The target was a DUF2867 domain-containing protein.

Target sequence: MTPPAAFEDRRTRVVAAPPAELWEVVAGLGGDRGWPGASLAWSVRGALDRLAGGSGHPRRRRDPDRLAPGDPVDSWQVEQVEPGRRLLLRSRMELPGTARLELVVEAAPDGGSRLVQRVSFVPDGRRGAAYWRAVAPLCRLVFGRQLAGIARAAERRAV

Starting minibinder sequence: DDEEELWAKLGRVHRRVSELAAYIKRLIRDDGDDDDDDDAADEVIIIAPMIYMHIANKIVNDHYN

Structure prediction before any mutation:
């Protein structure tokens, strides 16, 4: 059985905050706490998706402090979670494929952290492939700014 | 051939959305905002990409349906 082709983008950022503080920001994404550096942008995207028949709701969390598989995180859904270390989200938006966002928290030698972000898209046929080709550069911009926002939020907490 | 029309339409929308974003960014800057990196101004850079991604989804769906 051959797995479907996927498009992936991977980014790593050094974060001047202990892993526990970084994880608190990651675990609290969405809902009332928002998406650091990108809250308004994701709200706009969620609103557009709802108008097109999508099921996402801005600021939606089951529990503001705890994540479990299946939980909503705004327009995302928790697919897997390893508390303190890893969060894997699957998009609930109406897309021509399956989008995933993975955030991994790694300890760094100096007591700081590294935040690893992977964005992937498994296209649904030619439609999905065309879509991703059209949007991939802009996705890199969006997720790059989101990564920076998460890092800065964690650094502010660690002061 | 059909593919060529798809990419032409996607390109036109990309341009229109980018022009709108540039215009809005100018309006925010003309505000005399001395607090550099205002959160709202910083997010305008990625709001246009969000709008484009939504429109591109519809264009691609319509093309292949």
């Amino acid at each position: 059985m051959t797995p479907p082709a996927a498009f992936e983008d991977r980014r790593t950022r050094v974060v001047a905050a202990p892993p526990a503080e970084l994880w608190e920001v990651v675990a609290g994404l969405g809902g009332d706490r928002g998406w650091p550096g990108a809250s308004l942008a994701w709200s706009v995207r969620g609103a557009l998706d709802r108008l097109a028949g999508g099921s996402g709701h801005p600021r939606r969390r089951r529990d503001p402090d705890r994540l479990a598989p299946g939980d909503p995180v705004d327009s995302w859904q928790v697919e897997q979670v390893e508390p303190g270390r890893r969060l894997l989200l699957r998009s609930r938006m109406e897309l021509p494929g399956t989008a995933r966002l993975e955030l991994v928290v790694e300890a760094a030698p100096d007591g700081g952290s590294r935040l690893v972000q992977r964005v992937s898209f498994v296209p649904d046929g030619r439609r999905g492939a065309a879509y991703w080709r059209a949007v991939a550069p802009l996705c890199r911009l969006v997720f790059g700014r989101q990564l920076a926002g998460i890092a800065r939020a964690a650094e502010r907490r660690a002061v | 051939d059909d593919e060529e029309e798809l990419w032409a339409k996607l390109g036109r929308v990309h341009r229109r959305v980018s022009e709108l974003a540039a215009y809005i960014k100018r309006l925010i800057r003309d505000d005399g905002d001395d607090d550099d990196d205002d959160d709202a101004a910083d997010e305008v850079i990625i709001i246009a990409p969000m709008i484009y991604m939504h429109i591109a989804n519809k264009i691609v769906n319509d093309h292949y349906n």

All structures and outcomes here were predicted computationally, and none was checked by experiment.

The first step made the binder replacements Glu43→Ala and Val60→Pro. Glu43 had hydrogen-bonded to the backbone of target Ser39, Leu40 and Ala41, while Val60 lay against target Arg127 and Tyr131. The predicted outcome was a large loss of affinity, with no reliable binding pose. Alanine cannot make those side-chain bonds, and proline probably disrupted the binder's second helix, so either could have been responsible.

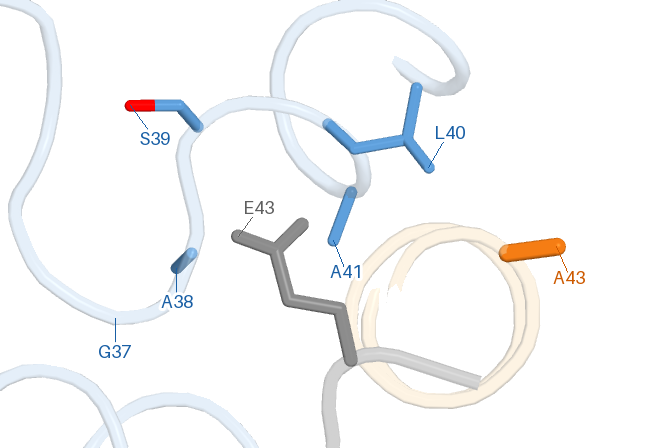
Glu43→Ala laid onto the earlier pose near target Ser39, Leu40 and Ala41, with the old side chain gray, the new one orange and target residues blue. In every panel, a dashed line is a polar contact in that particular model; a bond that most other predictions lack is treated as absent in the text.

Next came Ile47→Phe and Asn61→Ser. Ile47 had rested on target Leu40, Ala41 and Val44, and Asn61 had hydrogen-bonded to target Arg127. Against the running best, still the starting design, predicted binding was weaker. Serine kept the hydrogen bond, but phenylalanine lost touch with Ala41, suggesting that the ring fitted this patch poorly.

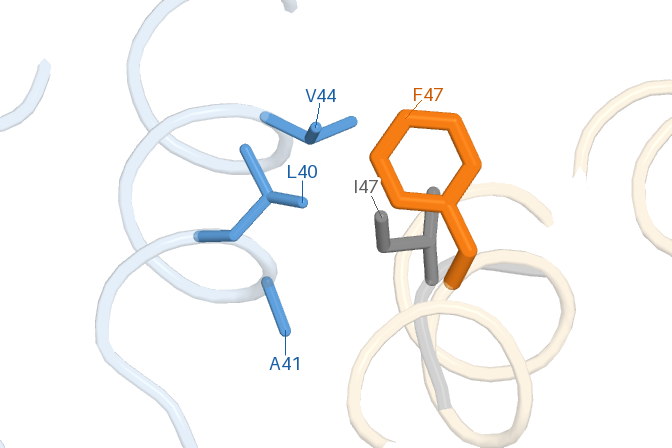
Ile47→Phe beside target Leu40, Ala41 and Val44.

Step three paired Ile45→Met, at a residue touching target Leu141 and Arg145, with Ala56→Leu, at one grazing target Tyr131 and Val135. The variant was expected to bind far more weakly than the running best. It could not be placed with confidence, perhaps because leucine needed more room than position 56 offered.

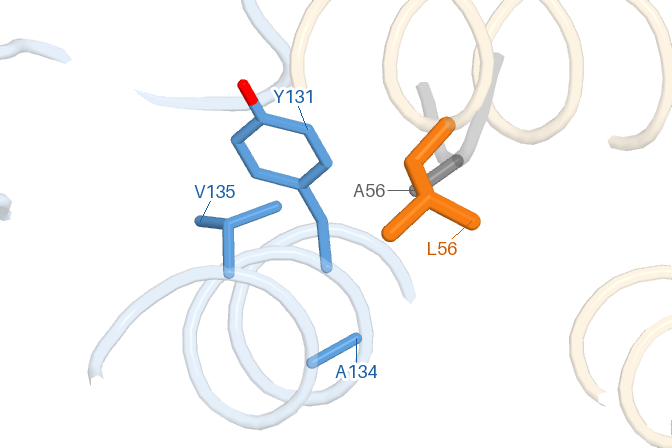
Ala56→Leu near target Tyr131, Ala134 and Val135.

Step four combined Leu10→Ile, Asp42→Gln and Tyr64→Phe. On the target, Leu10 had brushed Ala134, Asp42 had brushed Arg145, and Tyr64 had lain against Arg126 and Arg127. The replacements were predicted to leave the binder about as able to bind, and were not kept. Ile10 settled onto target Ala134, Gln42 hydrogen-bonded to target Arg145, and Phe64 also reached target Ala130. Losses elsewhere, including binder Glu43's bond to target Ala41, may have offset these gains.

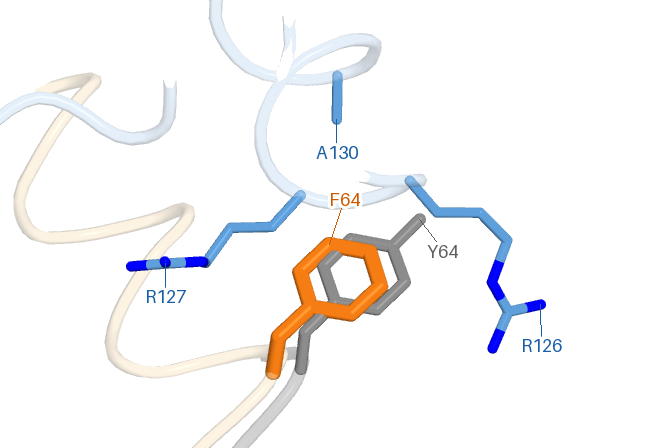
Tyr64→Phe with target Arg126, Arg127 and Ala130.

Glu3→Leu, Met50→Ala, Val60→Ile and Tyr64→His followed. Met50 had nestled against target Ala41, Trp42 and Arg45, while the others sat near target Arg126 or Arg127. In the modelled complex, this variant bound far less favorably than the running best and had no dependable pose. Removing methionine's long nonpolar side chain from the middle of the interface was a plausible cause, though it was not tested alone.

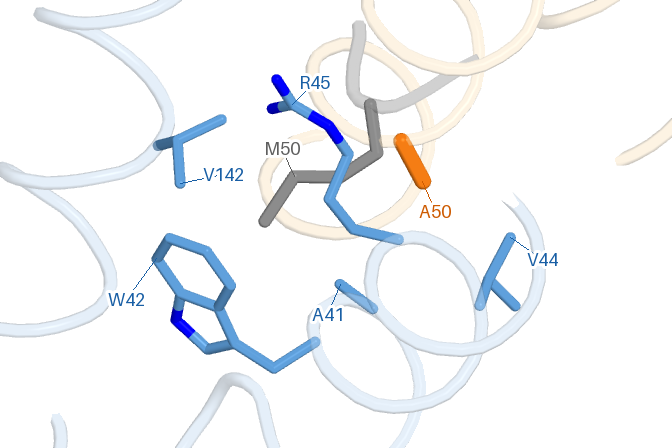
Met50→Ala laid onto the earlier pose, near target Ala41, Trp42 and Arg45.

Step six introduced Asp42→Tyr, Glu43→His, Asn57→Lys and Val60→Glu. Glu43 and Asn57 had bonded to the target backbone, around Leu40 and at Glu94 respectively. Asp42 lay near target Arg145, and Val60 on target Arg127 and Tyr131. The prediction was a steep drop in affinity. No trustworthy pose emerged, possibly because backbone hydrogen bonds demand a geometry that the new side chains could not reproduce.

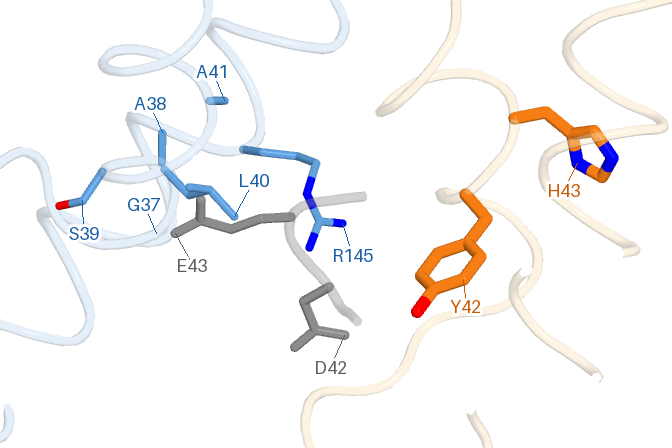
Glu43→His and Asp42→Tyr laid onto the earlier pose, near target Gly37 through Ala41 and Arg145.

Step seven made Trp7→Arg, Leu27→Arg, Ile46→Val and Ile47→Val. Trp7 had covered target Ala130, Arg133 and Ala134, both isoleucines met the surface around target Ala41, and Leu27 had no lasting target contact. Relative to the running best, computed binding was much weaker, and the binder's placement was uncertain. The arginines were reasonable suspects, since one put positive charge near target Arg133 and the other may have disturbed the binder's own packing.

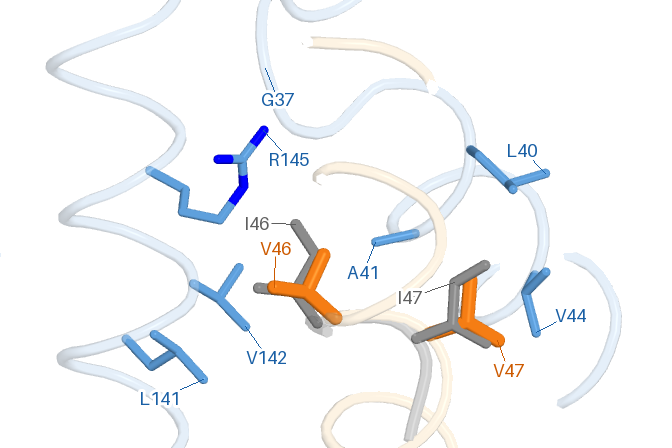
Ile46→Val and Ile47→Val among target Leu40, Ala41, Val44, Val142 and Arg145.

Step eight tried Leu6→Ala, Asn61→Val and Tyr64→Phe. Leu6 had only skimmed target Ala130, while Asn61 and Tyr64 both engaged target Arg127. Much weaker binding than the running best was expected, with no convincing pose. Phe64 had been tolerated in step four, so suspicion fell on the loss of Asn61's hydrogen-bonding group or of Leu6's bulk in the first helix.

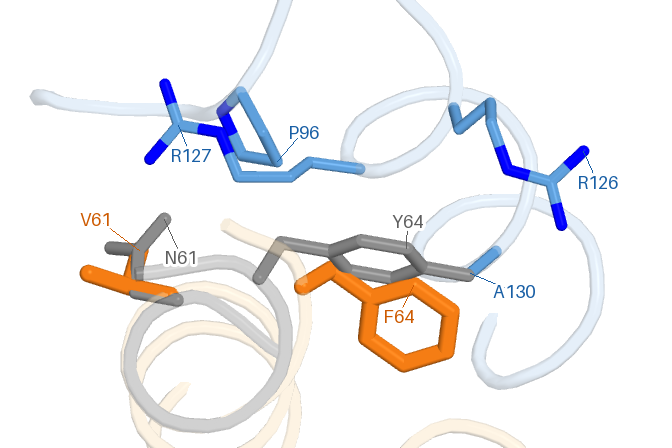
Tyr64→Phe and Asn61→Val near target Pro96, Arg126, Arg127 and Ala130.

Ile51→Gln and His54→Met then changed two binder residues that had leaned on target Leu48. The pair was predicted to leave the binder far less able to bind. There was no reliable pose to inspect, but polar glutamine may have been a poor neighbor for that leucine.

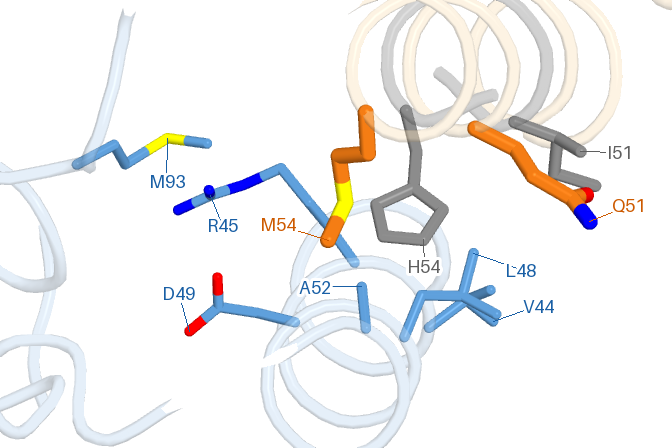
His54→Met and Ile51→Gln near target Val44, Arg45, Leu48 and Ala52.

Step ten made Pro49→Met and Met53→Pro. Pro49 had touched target Leu138, and Met53 target Val135 and Cys139. In simulation, the variant bound much less favorably than the running best and found no clear placement. Moving proline one turn along probably distorted the helix, while also removing a long nonpolar side chain from position 53.

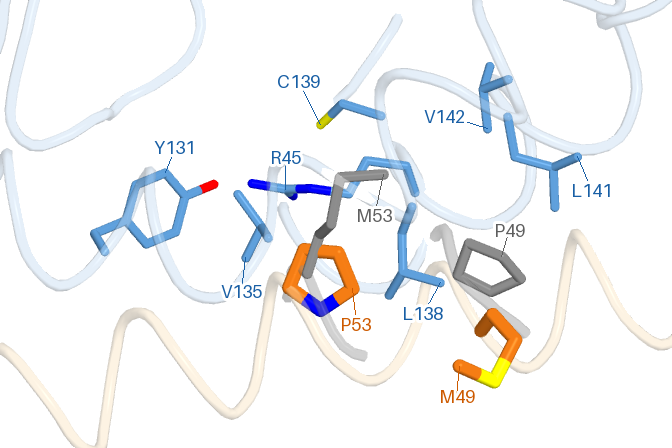
Met53→Pro and Pro49→Met near target Val135, Leu138 and Cys139.

Step eleven brought Leu6→Asp, Ile47→Leu and Met50→Arg. Leu6 had lain just within reach of target Ala130, Ile47 on target Leu40, Ala41 and Val44, and Met50 on target Ala41, Trp42 and Arg45. The predicted result was a large loss of affinity, without a credible pose. Burying a positive charge beside target Arg45 was likely costly, although the other replacements could have contributed.

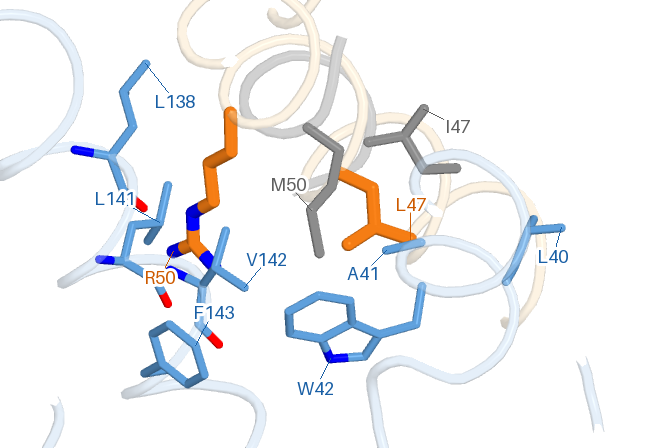
Met50→Arg and Ile47→Leu laid onto the earlier pose, near target Leu40, Ala41, Trp42 and Val142.

Step twelve paired Ile45→Ser with His54→Phe. Ile45 had contacted target Leu141 and Arg145, and His54 target Leu48. Against the running best, predicted binding was stronger, and both replacements were carried forward. Ser45 hardly reached the isoleucine's former partners, whereas Phe54 spread across target Arg45, Leu48 and Ala52. The broader nonpolar contact seemed the likelier source of the gain, though neither replacement was isolated.

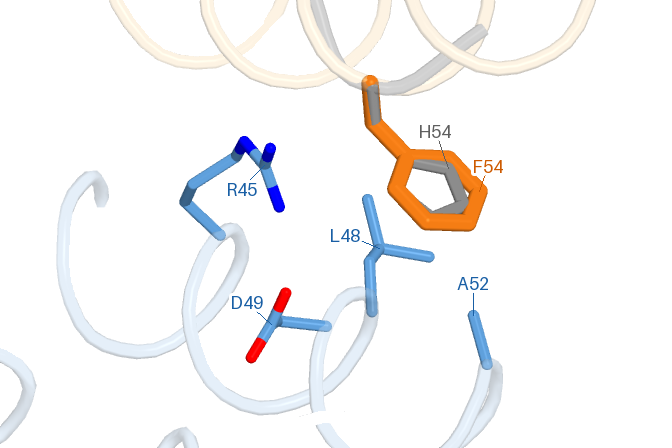
His54→Phe with target Arg45, Leu48, Asp49 and Ala52.

On that background came Leu10→Asp, Glu43→Ala, Ile47→Leu and Tyr64→Pro. Leu10 had grazed target Ala134, Glu43 and Ile47 had held the region around target Leu40, and Tyr64 had met target Arg126 and Arg127. The variant was expected to bind far more weakly than the running best, and its pose was unresolved. As in step one, it combined the loss of Glu43's hydrogen bonds with a proline in the helix, and either may have mattered.

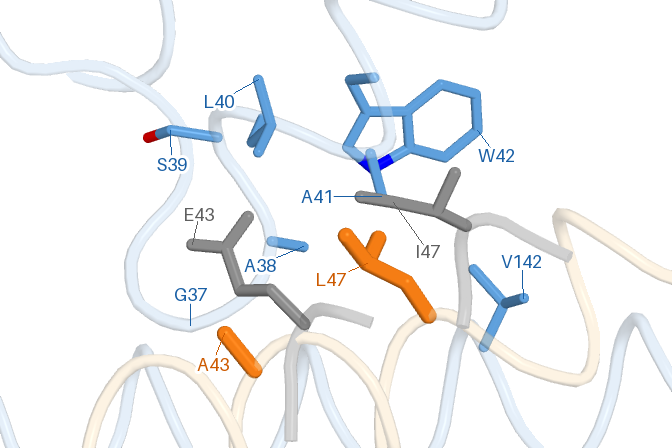
Glu43→Ala and Ile47→Leu laid onto the earlier pose, near target Gly37 through Trp42.

Step fourteen made Asp42→Glu, Ile46→Val, Ile47→Ala and Lys58→Arg. In the running best, Asp42 formed a salt bridge with target Arg145, and Ile46 touched target Ala38, Ala41, Val142 and Arg145. Ile47 sat on target Leu40, Ala41 and Val44, while Lys58 had no regular target partner. The set was predicted to leave the binder better able to bind, and all four were kept.

Glu42 and Val46 preserved the old contacts, Ala47 gave up target Val44, and Arg58 just reached target Ala52. Elsewhere, binder Pro49 gained target Val142 and binder Tyr64 gained target Ala130, while binder Glu43 lost its bond to target Ser39. The smaller side chains may have let the helix settle differently.

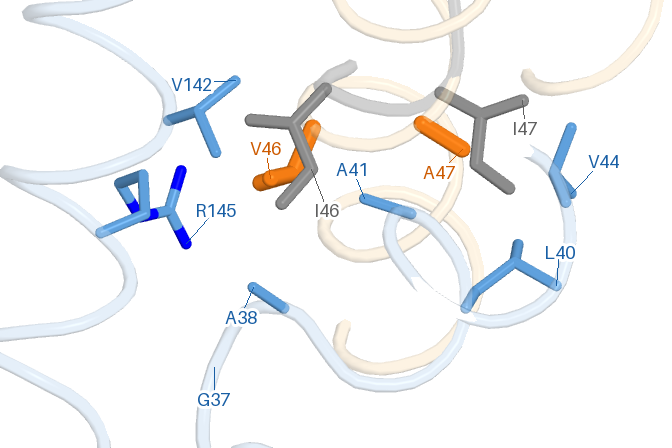
Ile46→Val and Ile47→Ala among target Ala38, Leu40, Ala41, Val142 and Arg145.

Next were Ala47→Glu, Ile51→Val and Asn61→Leu. Ala47 had touched target Leu40 and Ala41, Ile51 now rested on target Val44, and Asn61 hydrogen-bonded to target Arg127. In the modelled complex, the variant bound far less favorably than the running best, with no secure pose. A charge against the nonpolar patch, or the loss of that hydrogen bond, could have explained it.

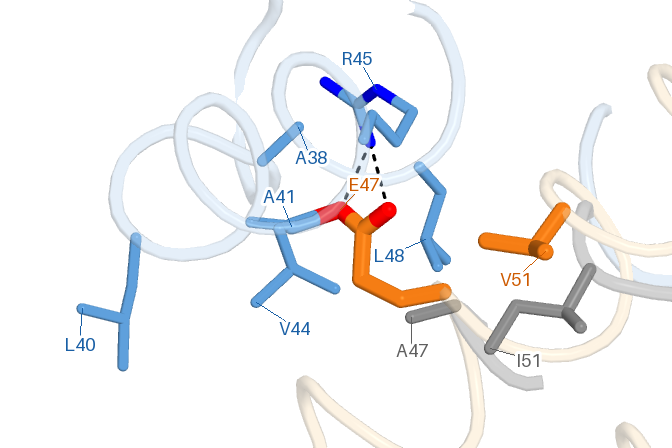
Ala47→Glu and Ile51→Val near target Leu40, Ala41, Val44 and Leu48.

Step sixteen combined Ala40→Leu, Ile51→Val and Tyr64→Phe. Binder Ala40 had made no consistent target contact, Ile51 had touched target Val44, and Tyr64 target Arg126, Arg127 and Ala130. The predicted outcome was a gain of affinity, and this became the running best. The contacts did not explain why: binder Leu40 still had no steady target partner, Val51 only brushed target Val44 and Leu48, and Phe64 kept tyrosine's neighbors.

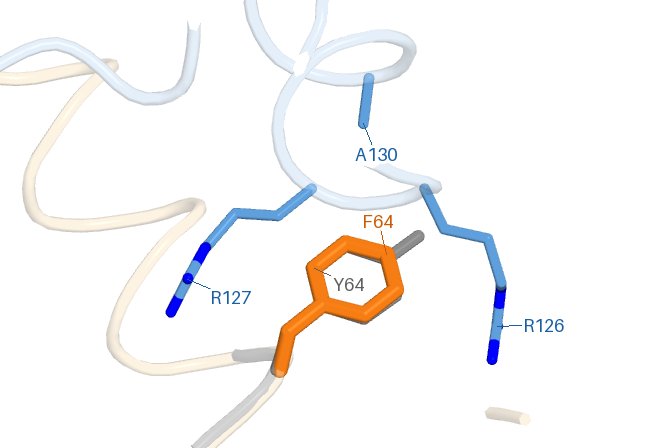
Tyr64→Phe beside target Arg126, Arg127 and Ala130.

Step seventeen tried Glu43→Lys, Tyr52→Phe and Phe54→Glu. Glu43 had bonded to the backbone of target Leu40, Tyr52 had touched target Leu138, and Phe54 had covered target Arg45, Leu48, Asp49 and Ala52. Compared with the running best, computed binding was far weaker. Phe52 added a contact with target Val135, but Lys43 lost the backbone bond. Glu54 formed a salt bridge with target Arg45 while sitting close to the like charge of target Asp49. That repulsion, the missing ring and the lost bond probably outweighed the new contacts.

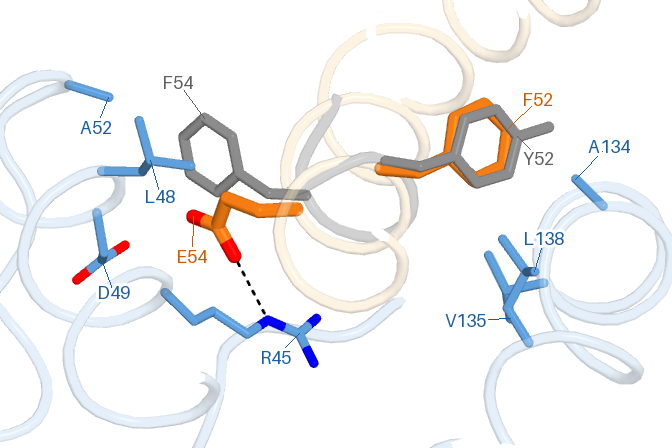
Phe54→Glu and Tyr52→Phe with target Arg45, Leu48, Asp49, Val135 and Leu138.

Step eighteen made Val46→Ala, Ala47→Leu, Val51→Glu and Arg58→Phe. Val46 and Ala47 had sat against the surface around target Ala41, while Val51 lightly touched target Val44 and Leu48, and Arg58 target Ala52. The variant was expected to bind much more weakly than the running best and could not be positioned reliably. Lost packing at 46, crowding at 47 and a charge at 51 were all possible causes.

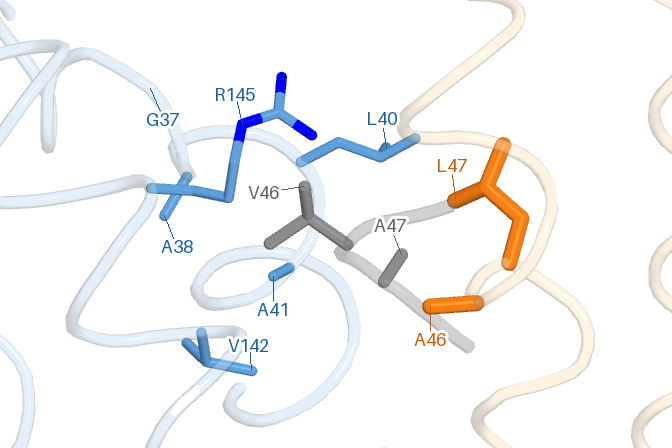
Val46→Ala and Ala47→Leu laid onto the earlier pose, near target Ala38, Leu40, Ala41 and Val142.

The best design overall came from step sixteen and was predicted to bind far better than the start, with a confidently modelled interface. It carried Ala40→Leu, Asp42→Glu, Ile45→Ser, Ile46→Val, Ile47→Ala, Ile51→Val, His54→Phe, Lys58→Arg and Tyr64→Phe.

Final sequence: DDEEELWAKLGRVHRRVSELAAYIKRLIRDDGDDDDDDDLAEEVSVAAPMVYMFIANRIVNDHFN

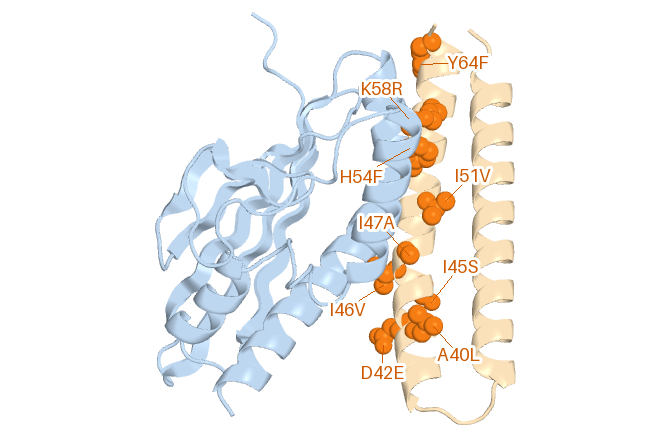
The final complex, with the target pale blue, the binder pale orange and side chains that differ from the start as orange spheres.

Overall, the predictions favored a mostly nonpolar face on the binder's second helix. That meant compact side chains at 46 and 47 around target Ala41, Pro49 on target Leu138 and Val142, and methionines at 50 and 53 against target Trp42 and Val135 respectively. Aromatic rings suited position 54 over target Leu48, position 64 beside target Arg126 and Arg127, and position 7 in the first helix against target Arg133 and Ala134. The favored polar contacts were an acid at 42 for target Arg145, and binder Glu43 and Asn57 for the target backbone.

The predictions disfavored variants with new prolines in the second helix, charges at binder positions 47, 50, 51 or 54, a bulky ring at 47, or any tested replacement of Glu43. Every step changed several residues together, so these preferences at individual positions remained inferences.